The target is an HNH endonuclease signature motif containing protein from Weissella paramesenteroides, and the sequence shown may be only one domain of it. HNH proteins are best known as enzymes that cut nucleic acids.

Target sequence: MREYDRTQQGSLAYNHKMKEVYKDYNANVRDEDSTMFYASRRWRKLANSVRVSKGYVSDVSRKILSDTDTQVDHVVKRSLLPKSEWYDRDNLWLLSRAEHSIKTNVEKKMLRENRVDELKAMNEEDWQRILKNIMKNR

The site lies near the end of this chain, mostly on helices, with a few loop residues at its edges. It is a mixed surface. Val106, Met110, Ile130 and Ile134 offer greasy patches, Glu113, Glu118 and Asp126 carry negative charge, Lys109, Arg115 and Arg129 carry positive charge, and Asn133 and Asn137 are polar but uncharged.

The binder is a nanobody, a single antibody domain that reaches its target mainly through three loops, CDR1, CDR2 and CDR3. Residues are numbered sequentially along each chain.

Starting nanobody: QVQLQESGGGLVQPGGSLRLSCIASGRTSRILDMGWFRQVPGKERTFVSGIIVVVDDTYYVNSVKGRFTISRDRAKNTVYLQMNSLKPEDTAVYYCAARLIREREDYWGQGTQVTVSS

Computed backbone of the complex, before any changes:
Amino acid sequence: MREYDRTQQGSLAYNHKMKEVYKDYNANVRDEDSTMFYASRRWRKLANSVRVSKGYVSDVSRKILSDTDTQVDHVVKRSLLPKSEWYDRDNLWLLSRAEHSIKTNVEKKMLRENRVDELKAMNEEDWQRILKNIMKNR
Amino acid sequence: QVQLQESGGGLVQPGGSLRLSCIASGRTSRILDMGWFRQVPGKERTFVSGIIVVVDDTYYVNSVKGRFTISRDRAKNTVYLQMNSLKPEDTAVYYCAARLIREREDYWGQGTQVTVSS
Repeated sequence: MREYDRTQQGSLAYNHKMKEVYKDYNANVRDEDSTMFYASRRWRKLANSVRVSKGYVSDVSRKILSDTDTQVDHVVKRSLLPKSEWYDRDNLWLLSRAEHSIKTNVEKKMLRENRVDELKAMNEEDWQRILKNIMKNR
Repeated sequence: QVQLQESGGGLVQPGGSLRLSCIASGRTSRILDMGWFRQVPGKERTFVSGIIVVVDDTYYVNSVKGRFTISRDRAKNTVYLQMNSLKPEDTAVYYCAARLIREREDYWGQGTQVTVSS
């Protein structure tokens, strides 16, 4: 549903195609919000500070990462938190691109199964154990 | 806050097969992964196989790859270990283990004996 279309009346509830359009709109809006966040000066300064303080060492593999292989990640997924918590250093850690990709895949599967409470409860140690096991077999 | 019950152990000839089961009960929604360990008297428990329950990603120690298969039945909260081509060195007590969100210590079953002998 478009936010400014005042002439829309009842017919959207009957249109299967309009459901698909609303799904696409929401996905695009969320992508743009994420893009704005990660491009922001505040985030970039914070993320760079985290990389430096960690010595570019992965919090999972304990290997030194190149600049292009680092991902500063939210231990509890950012989208599950209020905006006031998005810059909390206690929720940030350093991953490789591969580690980050795997964590994202696990998060997506848990969200599809409506396991939001479990995702919010998982800490760094939980993720370390999961990611080490997955990476060890690959 | 979970209880684990193993079953399916026994005596089998070399080259034979066994299927172990581990039923989880209690706060099973908080389980992150489950797995199997084994112990020979006088030695430490060693890892055999595991499954990350939310993504069904499986992993194995090298000595059992191709012979053992871990799987689960979500509806029954049960994890299985299919053990094929059994060797005398697979003889051990097999323990089911579970790791829960934010818990440092793992949960363990009581173990089931597997004996591979002529």

Each candidate below carries two mutations and is compared with the current lead, the best design so far. Structures and rankings alike come from computation on modelled interfaces, not from experiment.

Q: What do lysine in place of Ile101 and phenylalanine in place of Arg102 do, side by side in CDR3?

A: The candidate ranks far lower, so the starting design remains the current lead. In that design, Ile101 packs against the target's Glu118, Ala121 and Met122. Arg102 hydrogen-bonds through its side chain to the backbone of Ala121, and through its own backbone to Asp126. With both replaced, the model finds no trustworthy placement, so there are no new contacts to read. A plausible reason is polarity: a charge arrives where a greasy side chain was packed, and a greasy ring replaces a polar group.

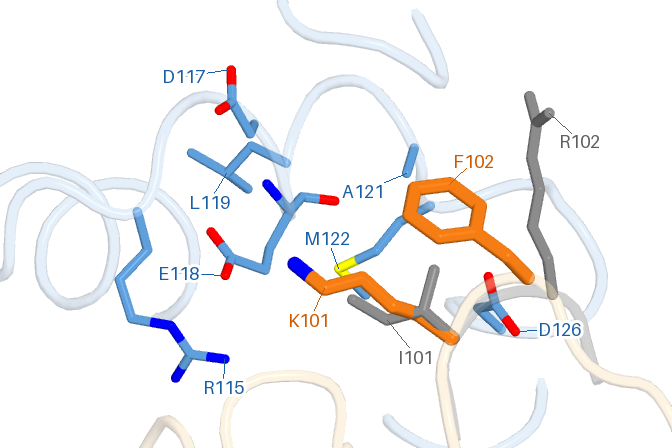
Lysine in place of Ile101 and phenylalanine in place of Arg102, laid onto the earlier design's pose near the target's Glu118, Ala121, Met122 and Asp126, with old side chains gray, new ones orange and target residues blue. The close-ups each come from a single predicted structure, whose polar contacts are dashed; only those that persist from model to model count as bonds in the text.

Q: What about glutamate in place of Asp33 in CDR1, with lysine in place of Arg99 in CDR3?

A: Computed binding goes up, and both mutations are carried into the new current lead. Asp33 makes only slight contact with the target's Asn133, while Glu33 forms a salt bridge with Arg129 and a hydrogen bond to Asn133. Arg99 sits close to Arg129, positive against positive. Lys99 still packs there but now pairs with Asp126. The gain probably reflects better-matched charges, though the binder also shifts its pose, and the two mutations are not tested apart.

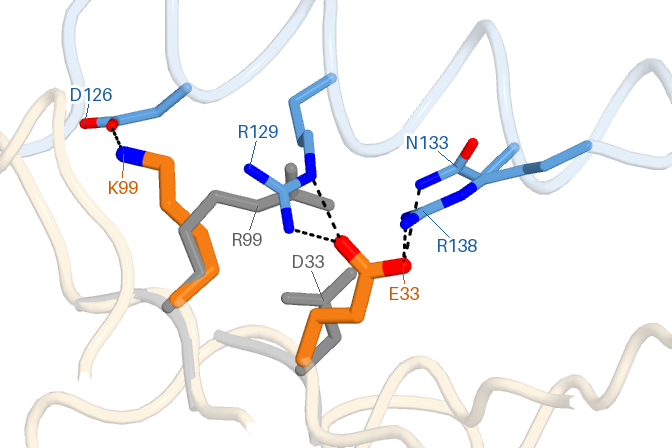
Glutamate in place of Asp33 and lysine in place of Arg99, near the target's Asp126, Arg129 and Asn133.

Q: How does tyrosine in place of Asp57 in CDR2 fare alongside serine in place of Glu103 in CDR3?

A: This pair is predicted to be beneficial, and the current lead now carries Tyr57 and Ser103. Asp57 packs only on the target's Ile134. Tyr57 covers Ile134 and Asn137, and its side chain hydrogen-bonds to the backbone of Asn137 and Arg138. Position 103 has only a slight contact with Asp126 before and after. The larger, aromatic side chain at 57 likely suits this greasy and polar corner better than a small acid, but a contribution from Ser103 can't be excluded.

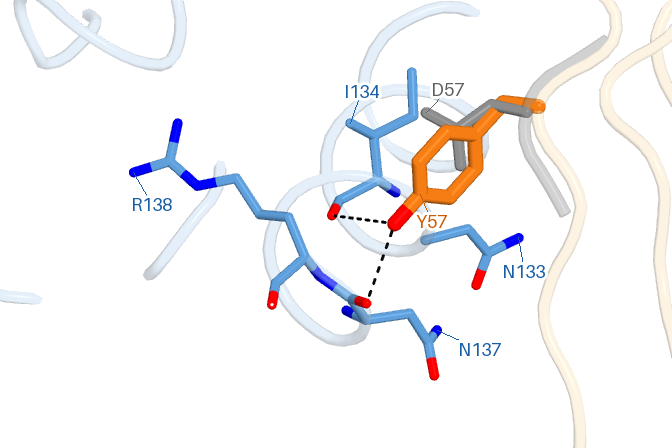
Tyrosine in place of Asp57, near the target's Ile134, Asn137 and Arg138.

Q: Within CDR2, what follows from isoleucine in place of Val55 and phenylalanine in place of Tyr57?

A: The candidate ranks higher and becomes the current lead, with Ile55 and Phe57 in place. Ile55 packs on the target's Val106, just as Val55 did. Phe57 keeps the packing on Ile134 and Asn137 but gives up the side-chain hydrogen bonds to the backbone of Asn137 and Arg138. Elsewhere, the binder's Ser29 gains a hydrogen bond to Glu118. Isoleucine's extra bulk may help against Val106, but the contacts alone do not show why the sum improves.

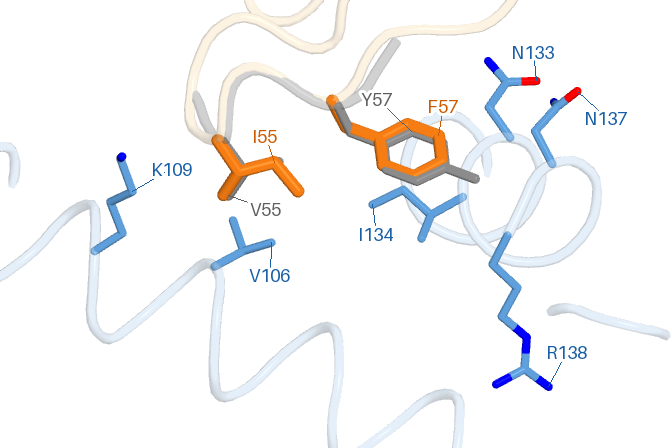
Isoleucine in place of Val55 and phenylalanine in place of Tyr57, near the target's Val106, Ile134 and Asn137.

Q: Does it matter if leucine stands in place of Ile55 and tyrosine in place of Phe57?

A: Together they are predicted to be neutral, and the current lead keeps Ile55 and Phe57. Leu55 packs on the target's Val106 as Ile55 does. Tyr57 retains the contacts with Ile134 and Asn137 and regains a side-chain hydrogen bond to the backbone of Asn137, while the binder's Val54 now also packs on Lys109. Leucine and isoleucine are equal in size and greasiness, which may be why little changes, although two small opposite effects could also cancel.

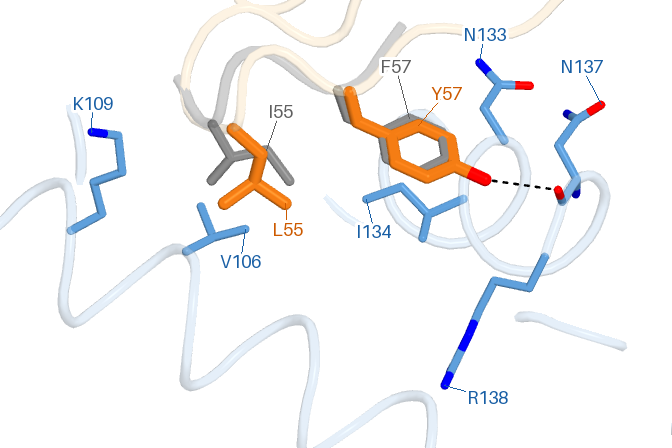
Leucine in place of Ile55 and tyrosine in place of Phe57, near the target's Val106, Ile134 and Asn137.

Q: What is the effect of asparagine in place of Glu33 in CDR1 plus methionine in place of Phe57 in CDR2?

A: Computed binding goes down sharply, and the current lead is unchanged. Glu33 holds a salt bridge with the target's Arg129 and a hydrogen bond to Asn133, whereas Asn33 only grazes Asn133. Met57 still packs on Ile134 and Asn137 and even reaches Arg138. The lost charge pairing is the likelier cause, since asparagine has no charge to offer Arg129, but the missing aromatic ring at 57 may matter too.

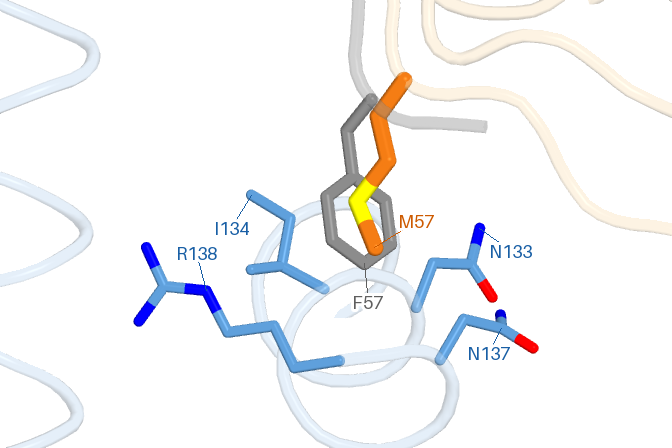
Methionine in place of Phe57, near the target's Ile134, Asn137 and Arg138.

Q: And methionine in place of Leu32 in CDR1, together with tryptophan in place of Ile55 in CDR2?

A: This candidate ranks lower, so Leu32 and Ile55 stay in the current lead. Met32 keeps Leu32's packing on the target's Met122 and Asp126 and adds Ile130. Trp55 spreads from Val106 alone to Asn105, Lys109 and Ile134 as well. Nearby, the binder's Asp56 gains a salt bridge with Lys109, and Val54 a backbone hydrogen bond to it. Against that, Ser29 loses its hydrogen bond to Glu118. On balance the contacts do not explain the drop; more contact is not always better.

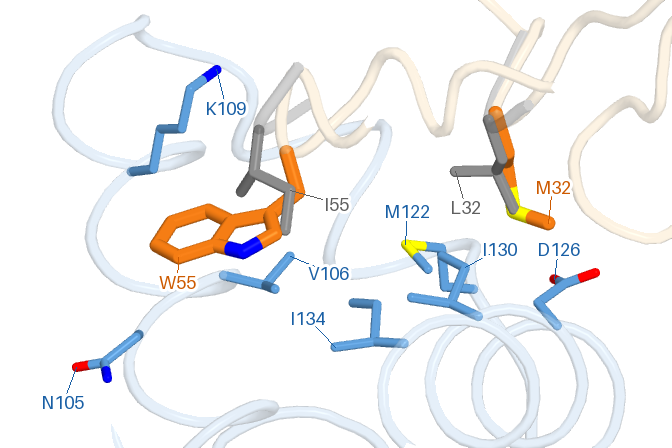
Methionine in place of Leu32 and tryptophan in place of Ile55, near the target's Val106, Lys109, Met122 and Ile130.

Q: What comes of histidine in place of Tyr59 in CDR2 and glutamate in place of Arg102 in CDR3?

A: The combination is predicted to be strongly deleterious, and the current lead stands. Tyr59 packs on the target's Asn133 and Asn137 and hydrogen-bonds to Asn133; His59 keeps the packing without the bond. Glu102 loses the side-chain hydrogen bond to the backbone of Ala121, although its own backbone still bonds to Asp126. The pose shifts as well. Putting a negative charge near the acidic Asp126 is a likely part of the problem, but the two mutations remain entangled.

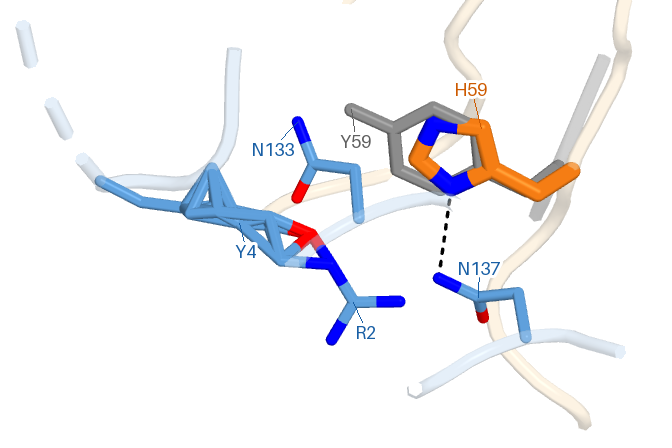
Histidine in place of Tyr59, near the target's Asn133 and Asn137.

Q: How do histidine in place of Arg30 in CDR1 and glycine in place of Ser103 in CDR3 behave?

A: They are predicted to be harmful as a pair, and the current lead is kept. Neither position does much directly. Arg30 lightly touches the target's Ala121 and His30 lightly touches Glu118, while Gly103 loses Ser103's slight contact with Asp126. The larger changes lie elsewhere, as the pose moves. The binder's Lys99 loses its salt bridge with Asp126 and ends up near the like-charged Arg129, and its Asp106 loses the salt bridge with Arg129. Those lost charge pairs plausibly account for the result.

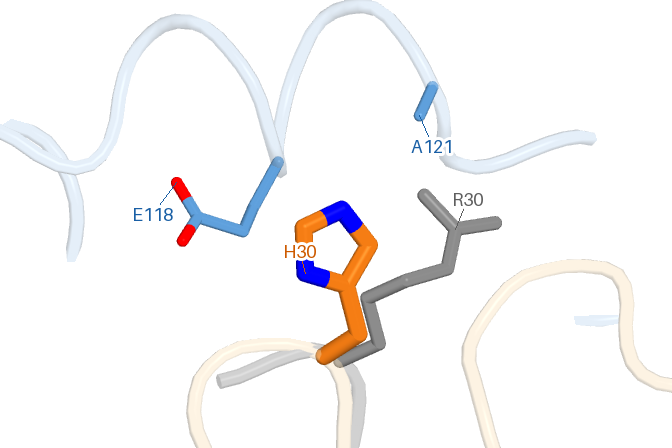
Histidine in place of Arg30, near the target's Glu118 and Ala121.

Q: What if lysine is in place of Ile52 in CDR2 and alanine in place of Lys99 in CDR3?

A: The candidate ranks far lower, leaving the current lead as it was. Ile52 packs against the target's Ile130 and Ile134, and Lys99 pairs with Asp126 while lying against Arg129. The mutated binder has no reliably modelled placement, so its contacts cannot be compared. A charged lysine is a poor match for two isoleucines, and alanine cannot replace the salt bridge; either could contribute.

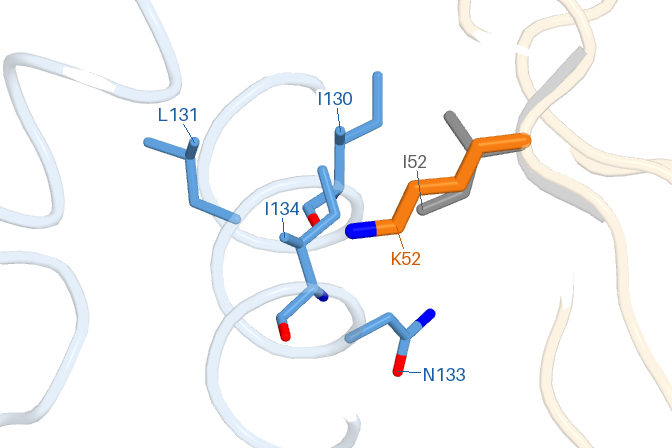
Lysine in place of Ile52, laid onto the earlier design's pose near the target's Ile130 and Ile134.

Q: Can leucine take the place of Tyr59 in CDR2, with methionine in place of Arg104 in CDR3?

A: Computed binding goes down, and the current lead retains Tyr59 and Arg104. Leu59 still packs on the target's Asn133 and Asn137 but lacks Tyr59's hydrogen bond to Asn133. Met104, like Arg104, only brushes Glu125. The lost polar contact is a reasonable explanation, since leucine's side chain cannot hydrogen-bond, though removing Arg104's positive charge near an acid may also count.

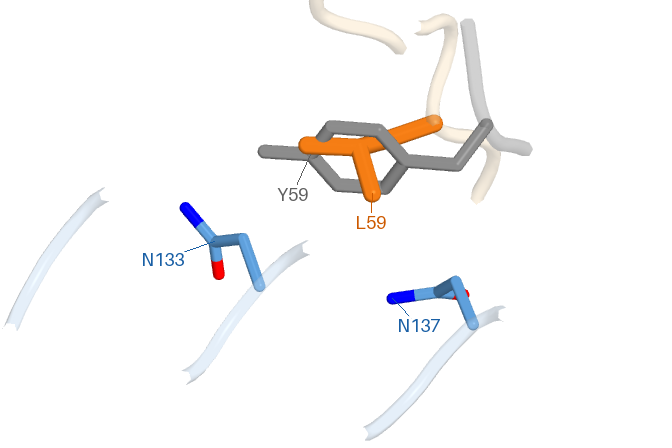
Leucine in place of Tyr59, near the target's Asn133 and Asn137.

Q: What do phenylalanine in place of Ile31 in CDR1 and tyrosine in place of Lys99 in CDR3 bring?

A: Together they are predicted to be deleterious, so neither is carried forward. Position 31 makes only slight contact with the target's Arg115 either way. Tyr99 hydrogen-bonds to Asp126 and packs on it and Arg129, but the salt bridge is gone. The binder's Ser29 also loses its hydrogen bonds to Arg115 and Glu118, while Val54 gains packing on Arg115. An uncharged tyrosine probably answers Asp126 less well than lysine does.

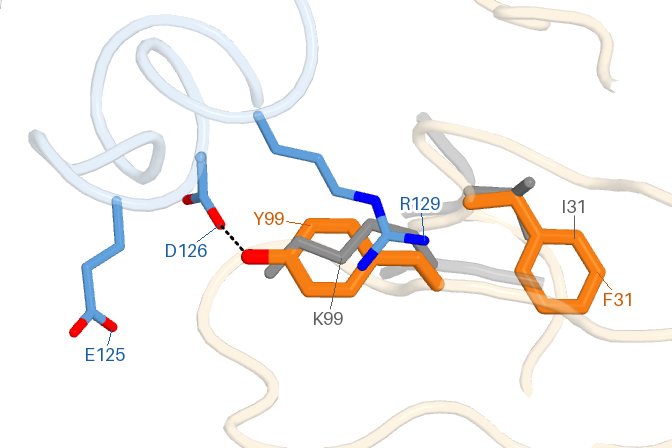
Tyrosine in place of Lys99 and phenylalanine in place of Ile31, near the target's Asp126 and Arg129.

Q: How do valine in place of Ile52 in CDR2 and tyrosine in place of Ile101 in CDR3 compare?

A: This version ranks far lower, and both isoleucines remain in the current lead. Val52 keeps the target's Ile130 but loses Ile134. Tyr101 holds on to Ala121 and loses Glu118 and Met122. Further away, the binder's Ser29 loses its bonds to Arg115 and Glu118, and Arg74 its salt bridge with Glu113. Valine's smaller size fits the contact lost at 52, but the damage is too widespread to assign to one mutation.

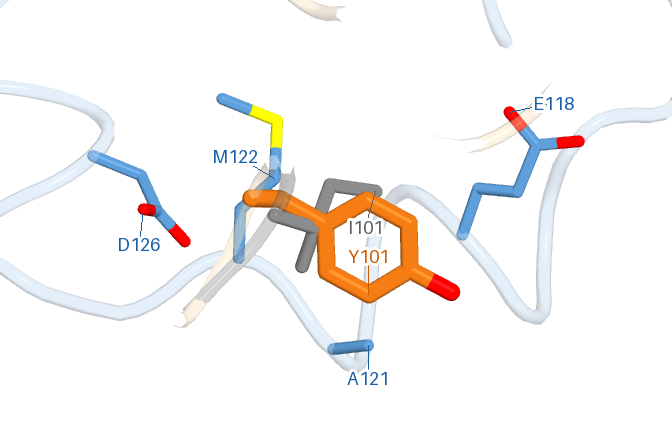
Tyrosine in place of Ile101, near the target's Glu118, Ala121 and Met122.

Q: What is predicted for asparagine in place of Leu32 in CDR1 with isoleucine in place of Arg102 in CDR3?

A: Computed binding falls steeply, and the current lead does not change. Leu32 packs on the target's Met122 and Asp126; Asn32 has only slight contacts with Arg115, Arg129 and Ile130. Ile102 packs on Glu118 but makes none of Arg102's hydrogen bonds to Ala121 and Asp126. The pose shifts, and a new salt bridge from the binder's Arg30 to Asp117 does not make up for the losses. Both swaps appear to mismatch polarity, greasy to polar at 32 and the reverse at 102.

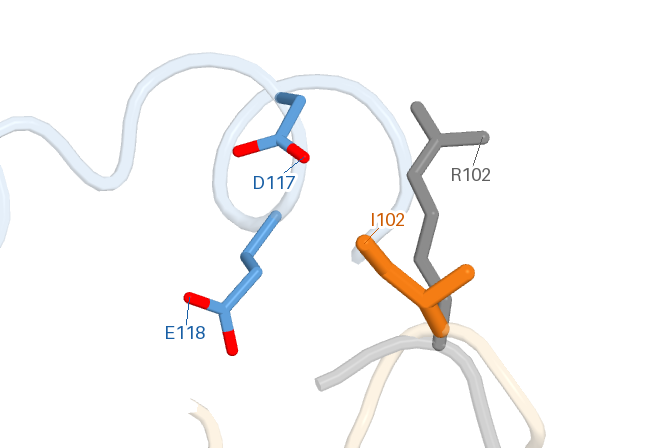
Isoleucine in place of Arg102, with the old binder laid onto the new pose near the target's Asp117 and Glu118.

Q: Finally, what happens in CDR2 with proline in place of Ile52 and leucine in place of Phe57?

A: The pair is predicted to be highly harmful, and the current lead keeps Ile52 and Phe57. Ile52 packs on the target's Ile130 and Ile134, and Phe57 on Ile134 and Asn137. The model cannot settle the altered binder on the target, so no replacement contacts can be trusted. Both newcomers are nonpolar, so lost greasiness alone does not explain the result, and the two effects cannot be separated.

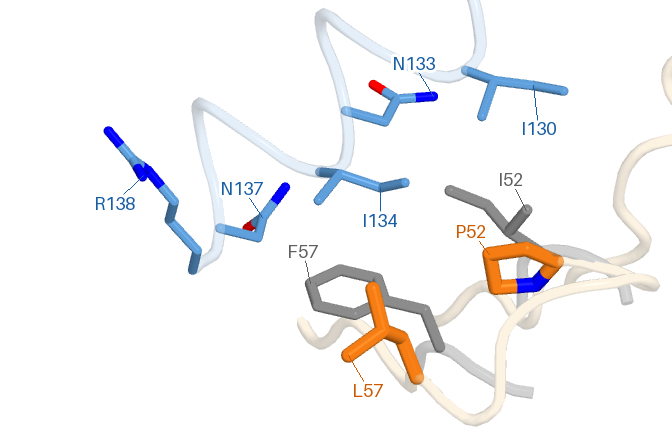
Proline in place of Ile52 and leucine in place of Phe57, laid onto the earlier design's pose near the target's Ile130, Ile134 and Asn137.

The overall best is therefore the lead carrying Glu33, Ile55, Phe57, Lys99 and Ser103. It ranks far higher than the starting design, and its modelled interface is confident.

Final nanobody: QVQLQESGGGLVQPGGSLRLSCIASGRTSRILEMGWFRQVPGKERTFVSGIIVVIDFTYYVNSVKGRFTISRDRAKNTVYLQMNSLKPEDTAVYYCAAKLIRSREDYWGQGTQVTVSS

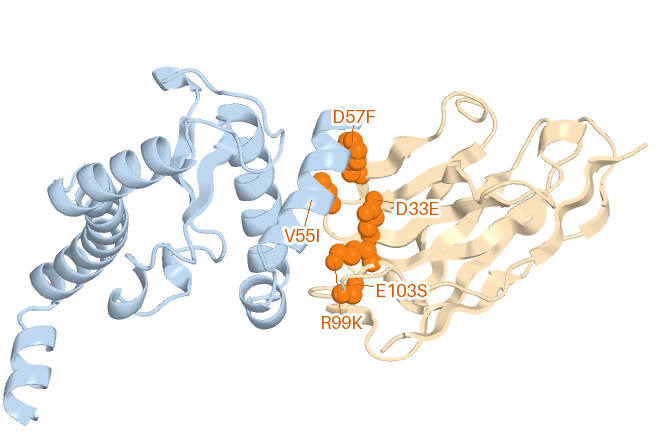
The whole final complex, with the target pale blue, the binder pale orange and the side chains that differ from the start shown as orange spheres.

What does this target want from a binder? The predictions favor greasy side chains at 32, 52 and 101, facing Met122, the Ile130 and Ile134 pair, and Ala121 with Met122. Isoleucine is the safest choice at 52 and 101, where every replacement tried belongs to a much weaker candidate. At 55, a mid-sized greasy residue such as isoleucine or leucine looks suitable, while tryptophan appears in a weaker pair. At 57, an aromatic ring is favored, phenylalanine or tyrosine, over aspartate, methionine or leucine.

Charge needs equal care. Glutamate at 33 and aspartate at 106 answer the target's Arg129, and lysine at 99 answers Asp126. Arginine at 102 and tyrosine at 59 supply hydrogen bonds that their tested replacements fail to reproduce in full. What to avoid is charge on the greasy patches, negative charge at 102, and the loss of the pairs around Arg129 and Asp126. Because mutations came in twos, these are leanings about each position rather than isolated effects, and whether any of these designs really binds remains unknown.